Designing a minibinder for a Catellatospora DksA/TraR zinc finger protein

The surface covered by the binder had two parts: a small hydrophobic patch of valine and methionine with an arginine at its edge, and a neighbouring helical face rich in charged and polar side chains. It belonged to a zinc finger DksA/TraR C4-type domain-containing protein from Catellatospora. All structures and binding outcomes here came from computation, with nothing measured by experiment.

Target sequence: MNAEGETMTPETDAVDLTDLGRMLRQRHDDTAEQLRGLREQTGSVLAGESGSGDAADVGTLAVESSEQAALAAALAEQLARLRAAVARLDAGTFGVCERCGKQVPPVRLQVMPWVTHCVPCQSAAEKRR

Starting binder, 63 residues: QSEEEALRIVKSVAKYMEIDEAIRILRKELKKMGGDLDREFIRSLFEELLYLILRRARRARRQ

Predicted structure:
């Protein structure tokens, strides 16, 4: 394996894929914890709901937590995107455009780790509409 | 390079500012960049800003 000691580990202005992976996992873990903490504030019923729970209990949680419910939904959406990105990281396909195979720019991956296409391929797909 | 500059701005405002002021500053700075950034990237910058501010607040509670 090529030498890790020759990398610019002590000083780097550019974020490499290893650093991006670490940042992604940290953001995933932080977001999951934020969502879990929010759900604990509004009661464990939301986290353990079986789908047909007591309507009075569900209604009470919704009334007490409408703003918290909106935040929880936003965090859950972000978490789903982060989980998909972590799955790609684990599979070894993180950062690679699914259409053309080119590497997505690191800065773009830091901001939007869930992207599956480079900018040109994404733009081409959007213009087909 | 506009994407790198925008991210640098996000990290800077997230360090010390409250969420409302950070959003105002980021909007102002992004407008100066013209239109080099696509909409999805801009939206995701604001999501990154929120994440960083919430992480800062969480770390402050631990001290």
């Amino acid at each position: 394996m090529n030498a890790e000691g020759e990398t610019m580990t002590p000083e780097t202005d550019a974020v490499d894929l290893t650093d991006l992976g670490r940042m992604l996992r940290q953001r995933h873990d932080d977001t999951a914890e934020q969502l879990r903490g929010l759900r604990e504030q509004t009661g464990s019923v939301l986290a353990g709901e079986s789908g047909s729970g007591d309507a009075a209990d569900v209604g009470t949680l919704a009334v007490e937590s409408s703003e918290q419910a909106a935040l929880a939904a936003a965090l859950a959406e972000q978490l789903a995107r982060l989980r998909a990105a972590v799955a790609r990281l684990d599979a070894g396909t993180f950062g690679v455009c699914e259409r053309c195979g080119k590497q997505v720019p690191p800065v773009r991956l830091q901001v939007m780790p869930w992207v599956t296409h480079c900018v040109p391929c994404q733009s081409a797909a959007e213009k087909r509409r | 390079q506009s994407e790198e500059e925008a991210l640098r701005i996000v990290k800077s405002v997230a360090k010390y500012m409250e969420i409302d002021e950070a959003i105002r500053i980021l909007r102002k700075e992004l407008k100066k960049m013209g239109g080099d950034l696509d909409r999805e990237f801009i939206r995701s910058l604001f999501e990154e800003l929120l994440y960083l501010i919430l992480r800062r607040a969480r770390r402050a509670r631990r001290q």

The binder's first helix lay against target Val107, Gln110 and Val111, while its third helix ran from target Met112 across to Arg27, Asp30 and Gln34. A script made each candidate by editing the best design so far, called the incumbent.

The first candidate had glutamine in place of Glu3 and tryptophan in place of Tyr51. Glu3 had touched target Val107 and formed a salt bridge with Arg108, while Tyr51 had rested against target Arg27 and hydrogen bonded to Asp30. Computed binding went down sharply. No reliable bound arrangement emerged, so contacts could not show which edit was responsible.

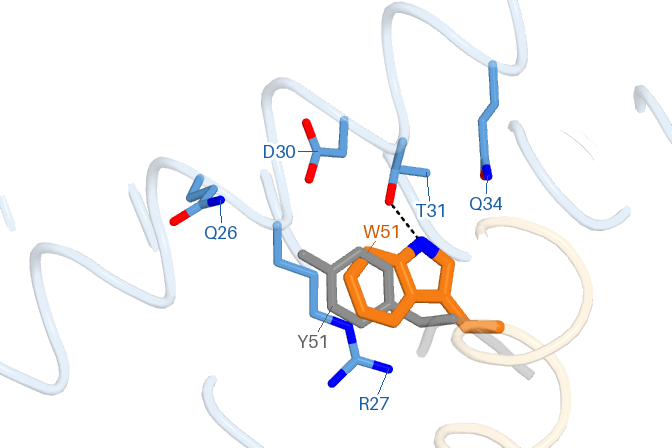
Tryptophan in place of binder Tyr51 near target Arg27, Asp30 and Gln34, with the old side chain gray, the new one orange and target residues blue. Throughout, dashed lines are the polar contacts of just the one model drawn; a bond that most other predictions lack is treated as absent in the text.

Next came alanine in place of Ser44, which had sat against target Val111 and Met112. The candidate scored about level with the incumbent and was dropped. Alanine kept those contacts and added target Trp114, to no evident benefit.

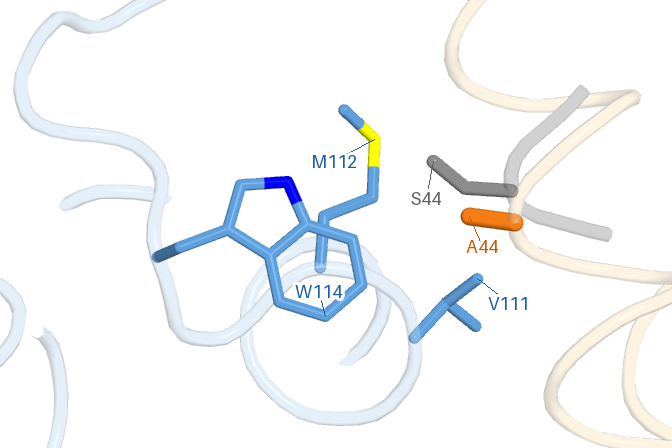
Alanine in place of binder Ser44, beside target Val111, Met112 and Trp114.

Glycine in place of Ser44 removed that side chain from target Val111 and Met112 altogether. Predicted affinity was higher, and this became the incumbent. Glycine only grazed the patch, but binder Arg43 gained a salt bridge to target Glu77, and binder Glu47 met target Gln78. Glycine usually costs helix stability, yet here it may have let the helix settle closer.

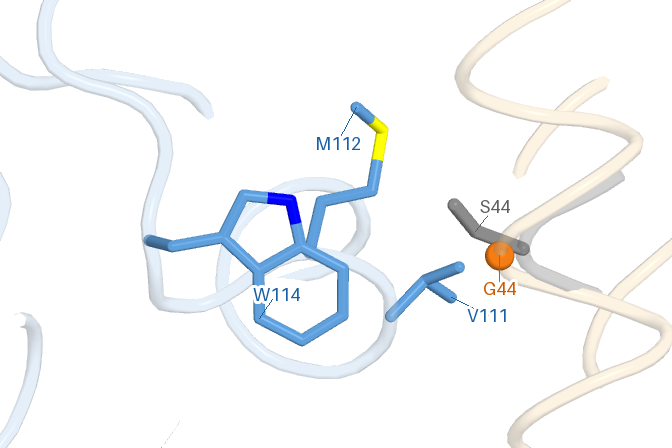
Glycine in place of binder Ser44, beside target Val111, Met112 and Trp114.

Alanine in place of Leu45 shortened a side chain that had leaned on target Val111. This candidate came out behind in the prediction. Alanine hardly reached the valine, and binder Leu7 and Phe41 lost touch with target Val111 and Arg108, respectively. The leucine may have supported the surrounding hydrophobic cluster.

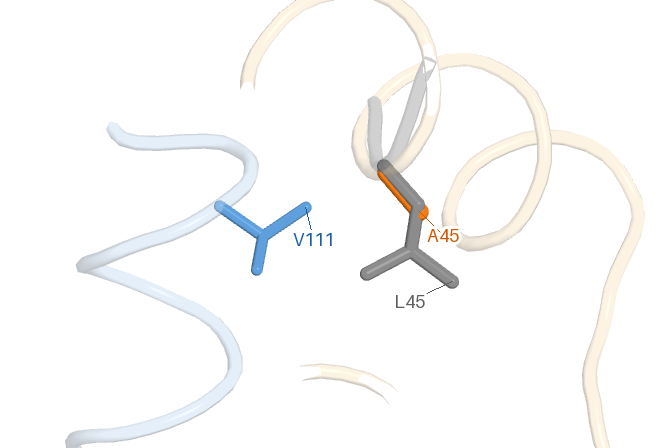
Alanine in place of binder Leu45, beside target Val111.

Aspartate in place of Lys11 came with isoleucine in place of Glu40. Lys11 had brushed target Gln110, and Glu40 had lain against target Met112. The modelled interaction got weaker. Binder Asp11 made no lasting contact, whereas Ile40 kept target Met112 and added Gln122. The effects of the two edits could not be separated.

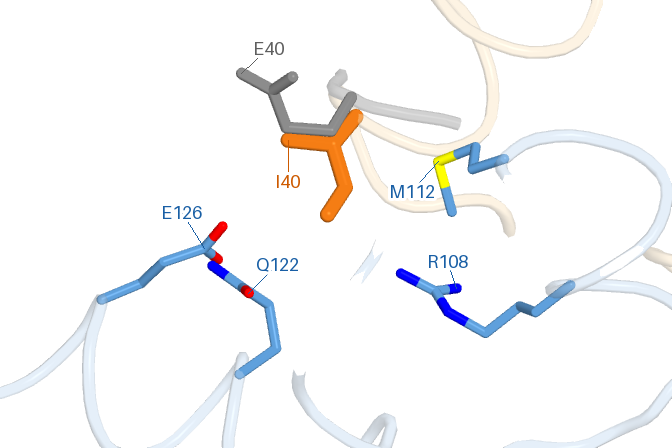
Isoleucine in place of binder Glu40, near target Met112, Gln122 and Glu126.

Another candidate carried phenylalanine in place of Gly44 and isoleucine in place of Leu50. Gly44 had only skimmed target Val111 and Met112, as Leu50 had target Leu71 and Gln78. It scored far below the incumbent and gave no trustworthy complex. A bulky ring probably did not fit where glycine had been favored, though the isoleucine may have contributed.

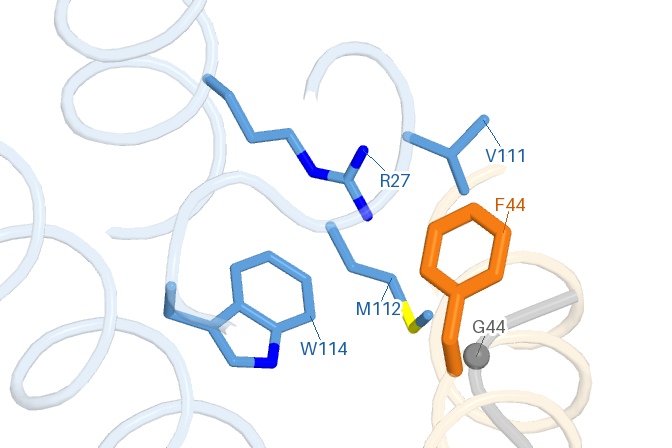
Phenylalanine in place of binder Gly44, near target Val111, Met112 and Trp114.

Leucine in place of Val13 altered a first-helix position with no consistent target contact. Computed binding was essentially unchanged, and the incumbent stayed. Leucine found no partner on the target either.

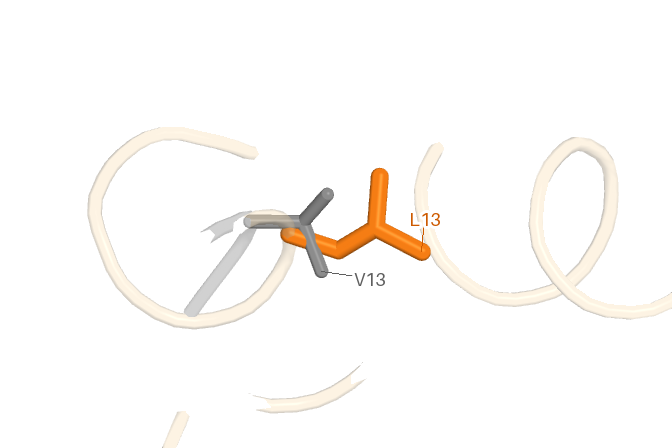
Leucine in place of binder Val13, with no target residue close enough to draw.

Arginine in place of Glu4 was paired with tryptophan in place of Leu7. Both old residues had touched target Val107, and Leu7 also reached target Gln110 and Val111. Predicted affinity was lower. Both replacements still met Val107, and the tryptophan kept Gln110 but lost Val111. A poorer fit of the large ring was plausible, as was a cost from reversing the charge near target Arg108.

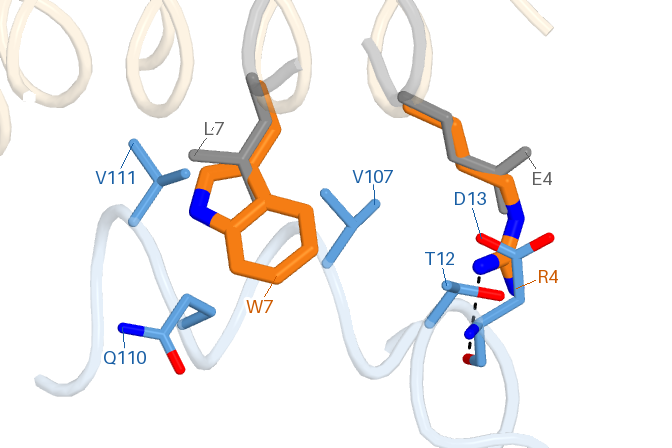
Arginine and tryptophan in place of binder Glu4 and Leu7, near target Val107, Gln110 and Val111.

Then came lysine in place of Arg43 and methionine in place of Tyr51. Arg43 had paired with target Glu77 while lying near Arg81, and Tyr51 had engaged target Arg27 and Asp30. The modelled interaction got much weaker. Lysine lost the salt bridge but remained near the like charge of Arg81. Methionine touched target Asp30 and Thr31, without the hydrogen bond or the Arg27 contact. Either edit could have accounted for the drop.

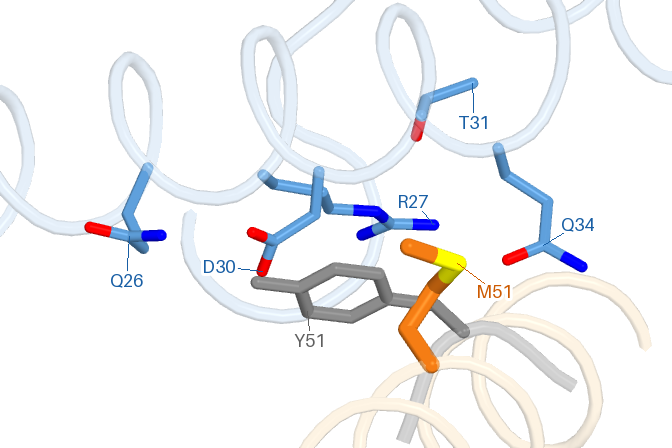
Methionine in place of binder Tyr51, near target Arg27, Asp30 and Thr31.

Methionine in place of Glu40 and isoleucine in place of Tyr51 changed the residues facing target Met112 and target Arg27 and Asp30, respectively. The candidate came out far behind in the prediction. Methionine touched target Met112 and Gln122, while isoleucine met target Gln78 and made a backbone hydrogen bond to Gln34. Losing the tyrosine's contacts seemed the likelier cause, although that edit was not tested alone.

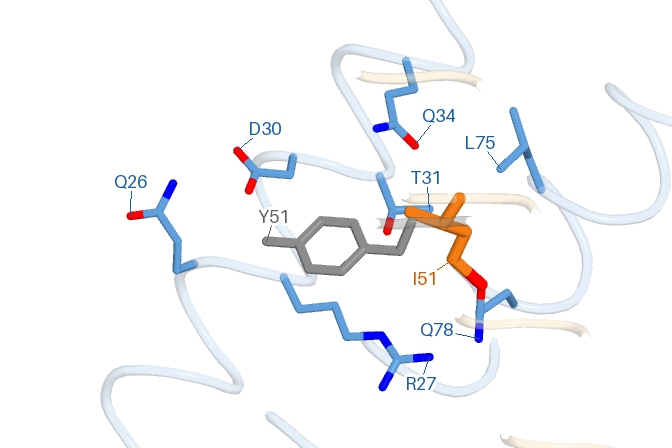
Isoleucine in place of binder Tyr51, near target Arg27, Asp30, Gln34 and Gln78.

Aspartate in place of Glu40 shortened the acidic side chain lying on target Met112. Predicted affinity held about steady, and the edit was not kept. Aspartate still touched Met112, though its negative charge now sat near target Glu126.

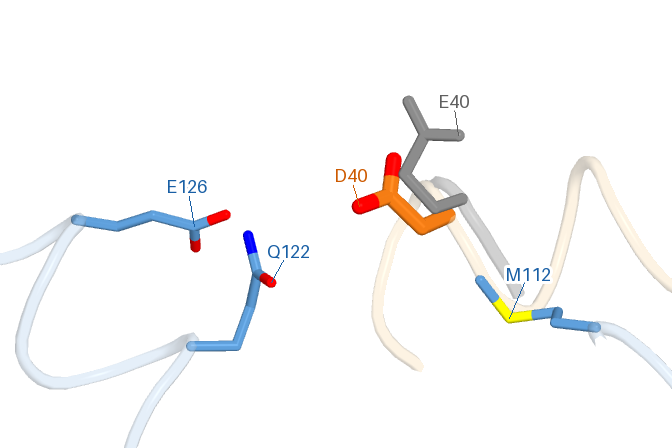
Aspartate in place of binder Glu40, near target Met112, Gln122 and Glu126.

Leucine in place of Glu48 changed a third-helix residue that had formed a salt bridge with target Arg27. Computed binding went up, making this the incumbent. Leucine nestled against target Arg27 and Val111. Binder Lys11 gained a hydrogen bond to target Gln110, while binder Leu7 let go of Val111. Covering the valine and the arginine's hydrocarbon stem was probably worth more than a charge pair that had to shed water to form.

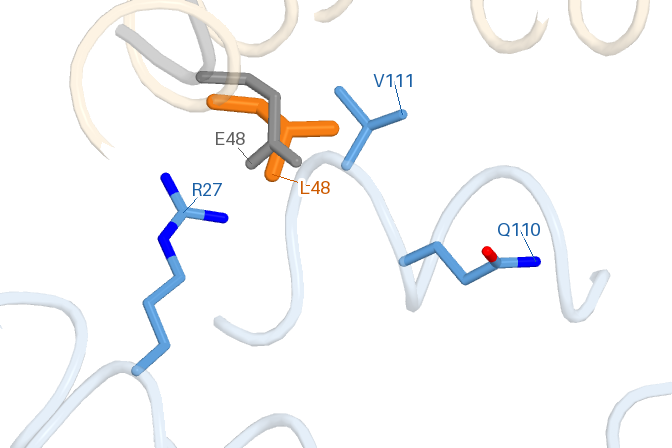
Leucine in place of binder Glu48, beside target Arg27, Gln110 and Val111.

Valine in place of Glu3 arrived with aspartate in place of Glu4. Both glutamates had touched target Val107, and Glu3 had paired with target Arg108. This scored far below the incumbent. Neither new residue held a contact, binder Leu7 and Lys11 lost target Gln110, and binder Phe41 lost Arg108. Shorter side chains, both less suited to a helix, may have loosened the first helix's hold.

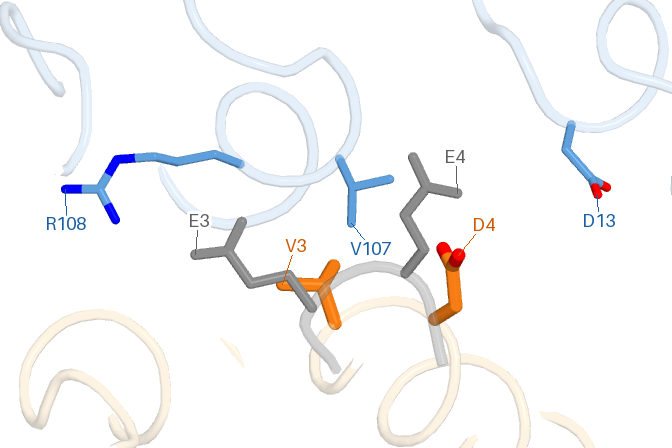
Valine and aspartate in place of binder Glu3 and Glu4, near target Asp13, Val107 and Arg108.

Aspartate in place of Glu40 was then tried on the newer incumbent, where the glutamate only brushed target Met112. The prediction was again about even, and the incumbent stood. Aspartate lay near target Glu126, apparently at little cost despite the shared charge.

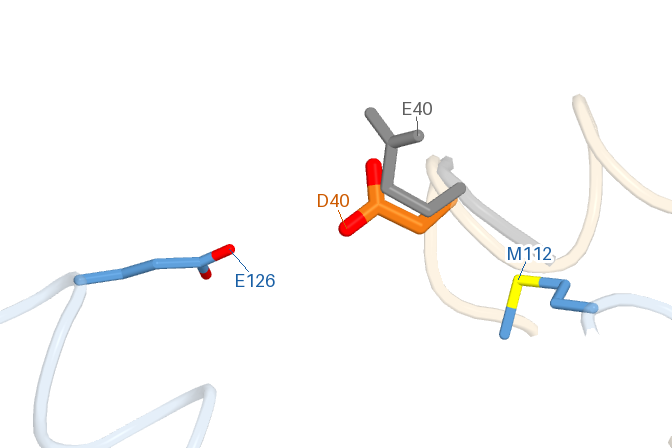
Aspartate in place of binder Glu40, near target Met112 and Glu126.

The following candidate combined aspartate in place of Glu40, beside target Met112, with tryptophan in place of Leu54, which had touched target Gln34 and Leu75. The modelled interaction got stronger, and both edits were carried forward. The aspartate touched Met112, and the tryptophan spread across target Asp30, Glu33 and Gln34. Since aspartate alone had made little difference, tryptophan likely supplied the gain, perhaps by laying its broad ring along the target helix.

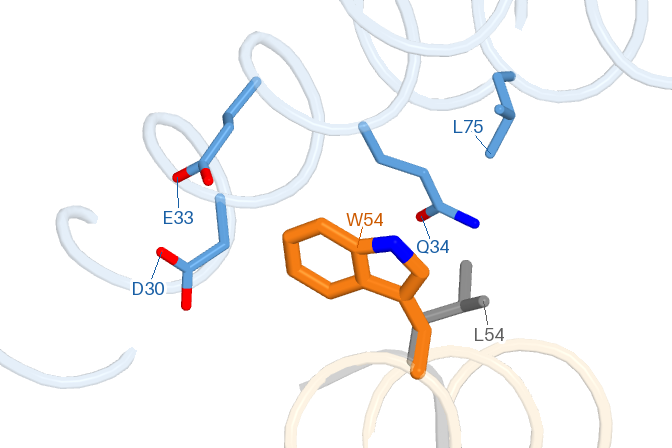
Tryptophan in place of binder Leu54, near target Asp30, Glu33, Gln34 and Leu75.

Lysine in place of Arg58 kept the positive charge of a residue bridging to target Asp30 and Glu33. It scored roughly alongside the incumbent and was not adopted. Lysine preserved those salt bridges, suggesting that either basic residue could serve, although binder Arg62 lost its own bridge to Glu33.

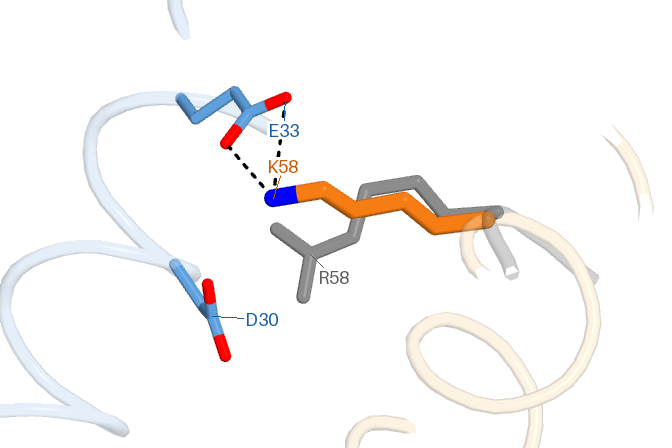
Lysine in place of binder Arg58, beside target Asp30 and Glu33.

Arginine in place of Leu7 changed a residue resting on target Val107 and Gln110. Predicted affinity was much lower. Arginine found no stable contact, and the hydrogen bond from binder Lys11 to Gln110 disappeared. A long, charged side chain was probably a poor partner for the nonpolar valine.

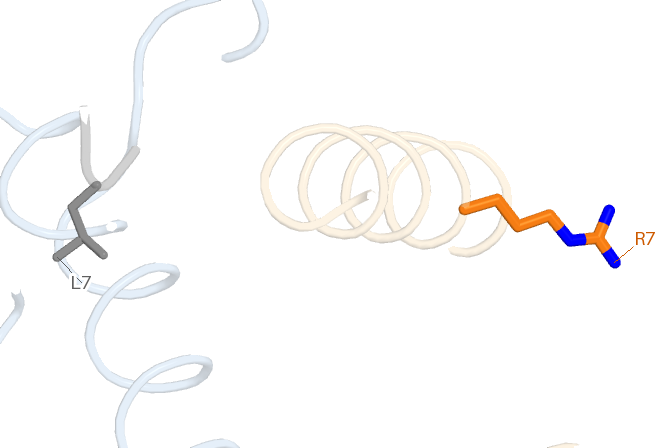
Arginine in place of binder Leu7, with the old binder laid onto the new pose and no target residue close enough to draw.

Threonine in place of Leu45 revisited the contact with target Val111. Computed binding hardly moved, and the leucine stayed. Threonine only grazed the valine, just as alanine had, so that contact did not explain their different outcomes. Its extra bulk may have helped, or binder Leu48 may by then have covered Val111 well enough.

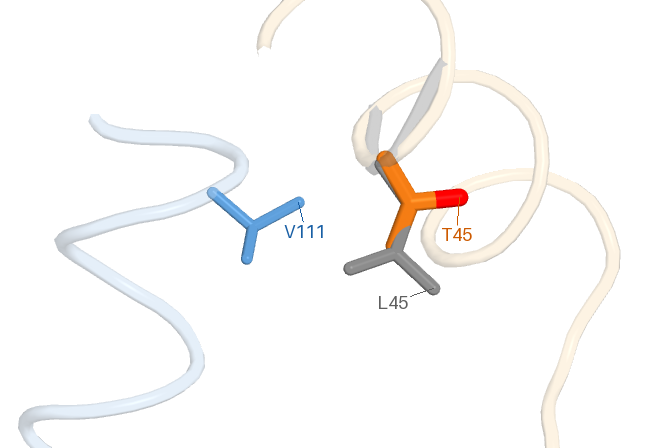
Threonine in place of binder Leu45, beside target Val111.

The best design overall carried aspartate in place of Glu40, glycine in place of Ser44, leucine in place of Glu48 and tryptophan in place of Leu54. It came out far ahead of the start in the prediction, with a confidently modelled interface.

Final binder: QSEEEALRIVKSVAKYMEIDEAIRILRKELKKMGGDLDRDFIRGLFELLLYLIWRRARRARRQ

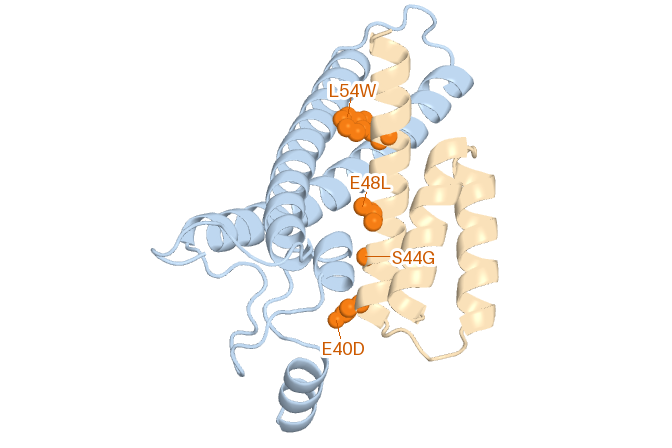
The whole final complex, with the target pale blue, the binder pale orange and side chains that differ from the start as orange spheres.

Around target Val107, Val111 and Met112, the predictions favored close nonpolar packing from binder Leu7, Phe41 and Leu48, with glycine at position 44. Binder position 45 worked with leucine and tolerated threonine in the final setting. At the patch's edge, the best design kept binder Glu3 and Asp38 paired with target Arg108, binder Glu4 on target Val107 and binder Lys11 hydrogen bonded to target Gln110. Either acidic residue served at binder position 40.

On the helical face, the predictions favored aromatic side chains, with binder Tyr51 on target Arg27 and Asp30 and binder Trp54 across target Asp30, Glu33 and Gln34. Complementary charges flanked them: binder Arg43 and Glu47 met target Glu77 and Arg81, and arginine or lysine at binder position 58 met target Asp30 and Glu33.

The clearest things to avoid in the binder, judging from single edits, were arginine at position 7 and alanine at 45. The predictions also disfavored a bulky ring at 44 or 7, replacing Tyr51, and replacing Glu3 or Glu4, though that evidence came only from paired edits.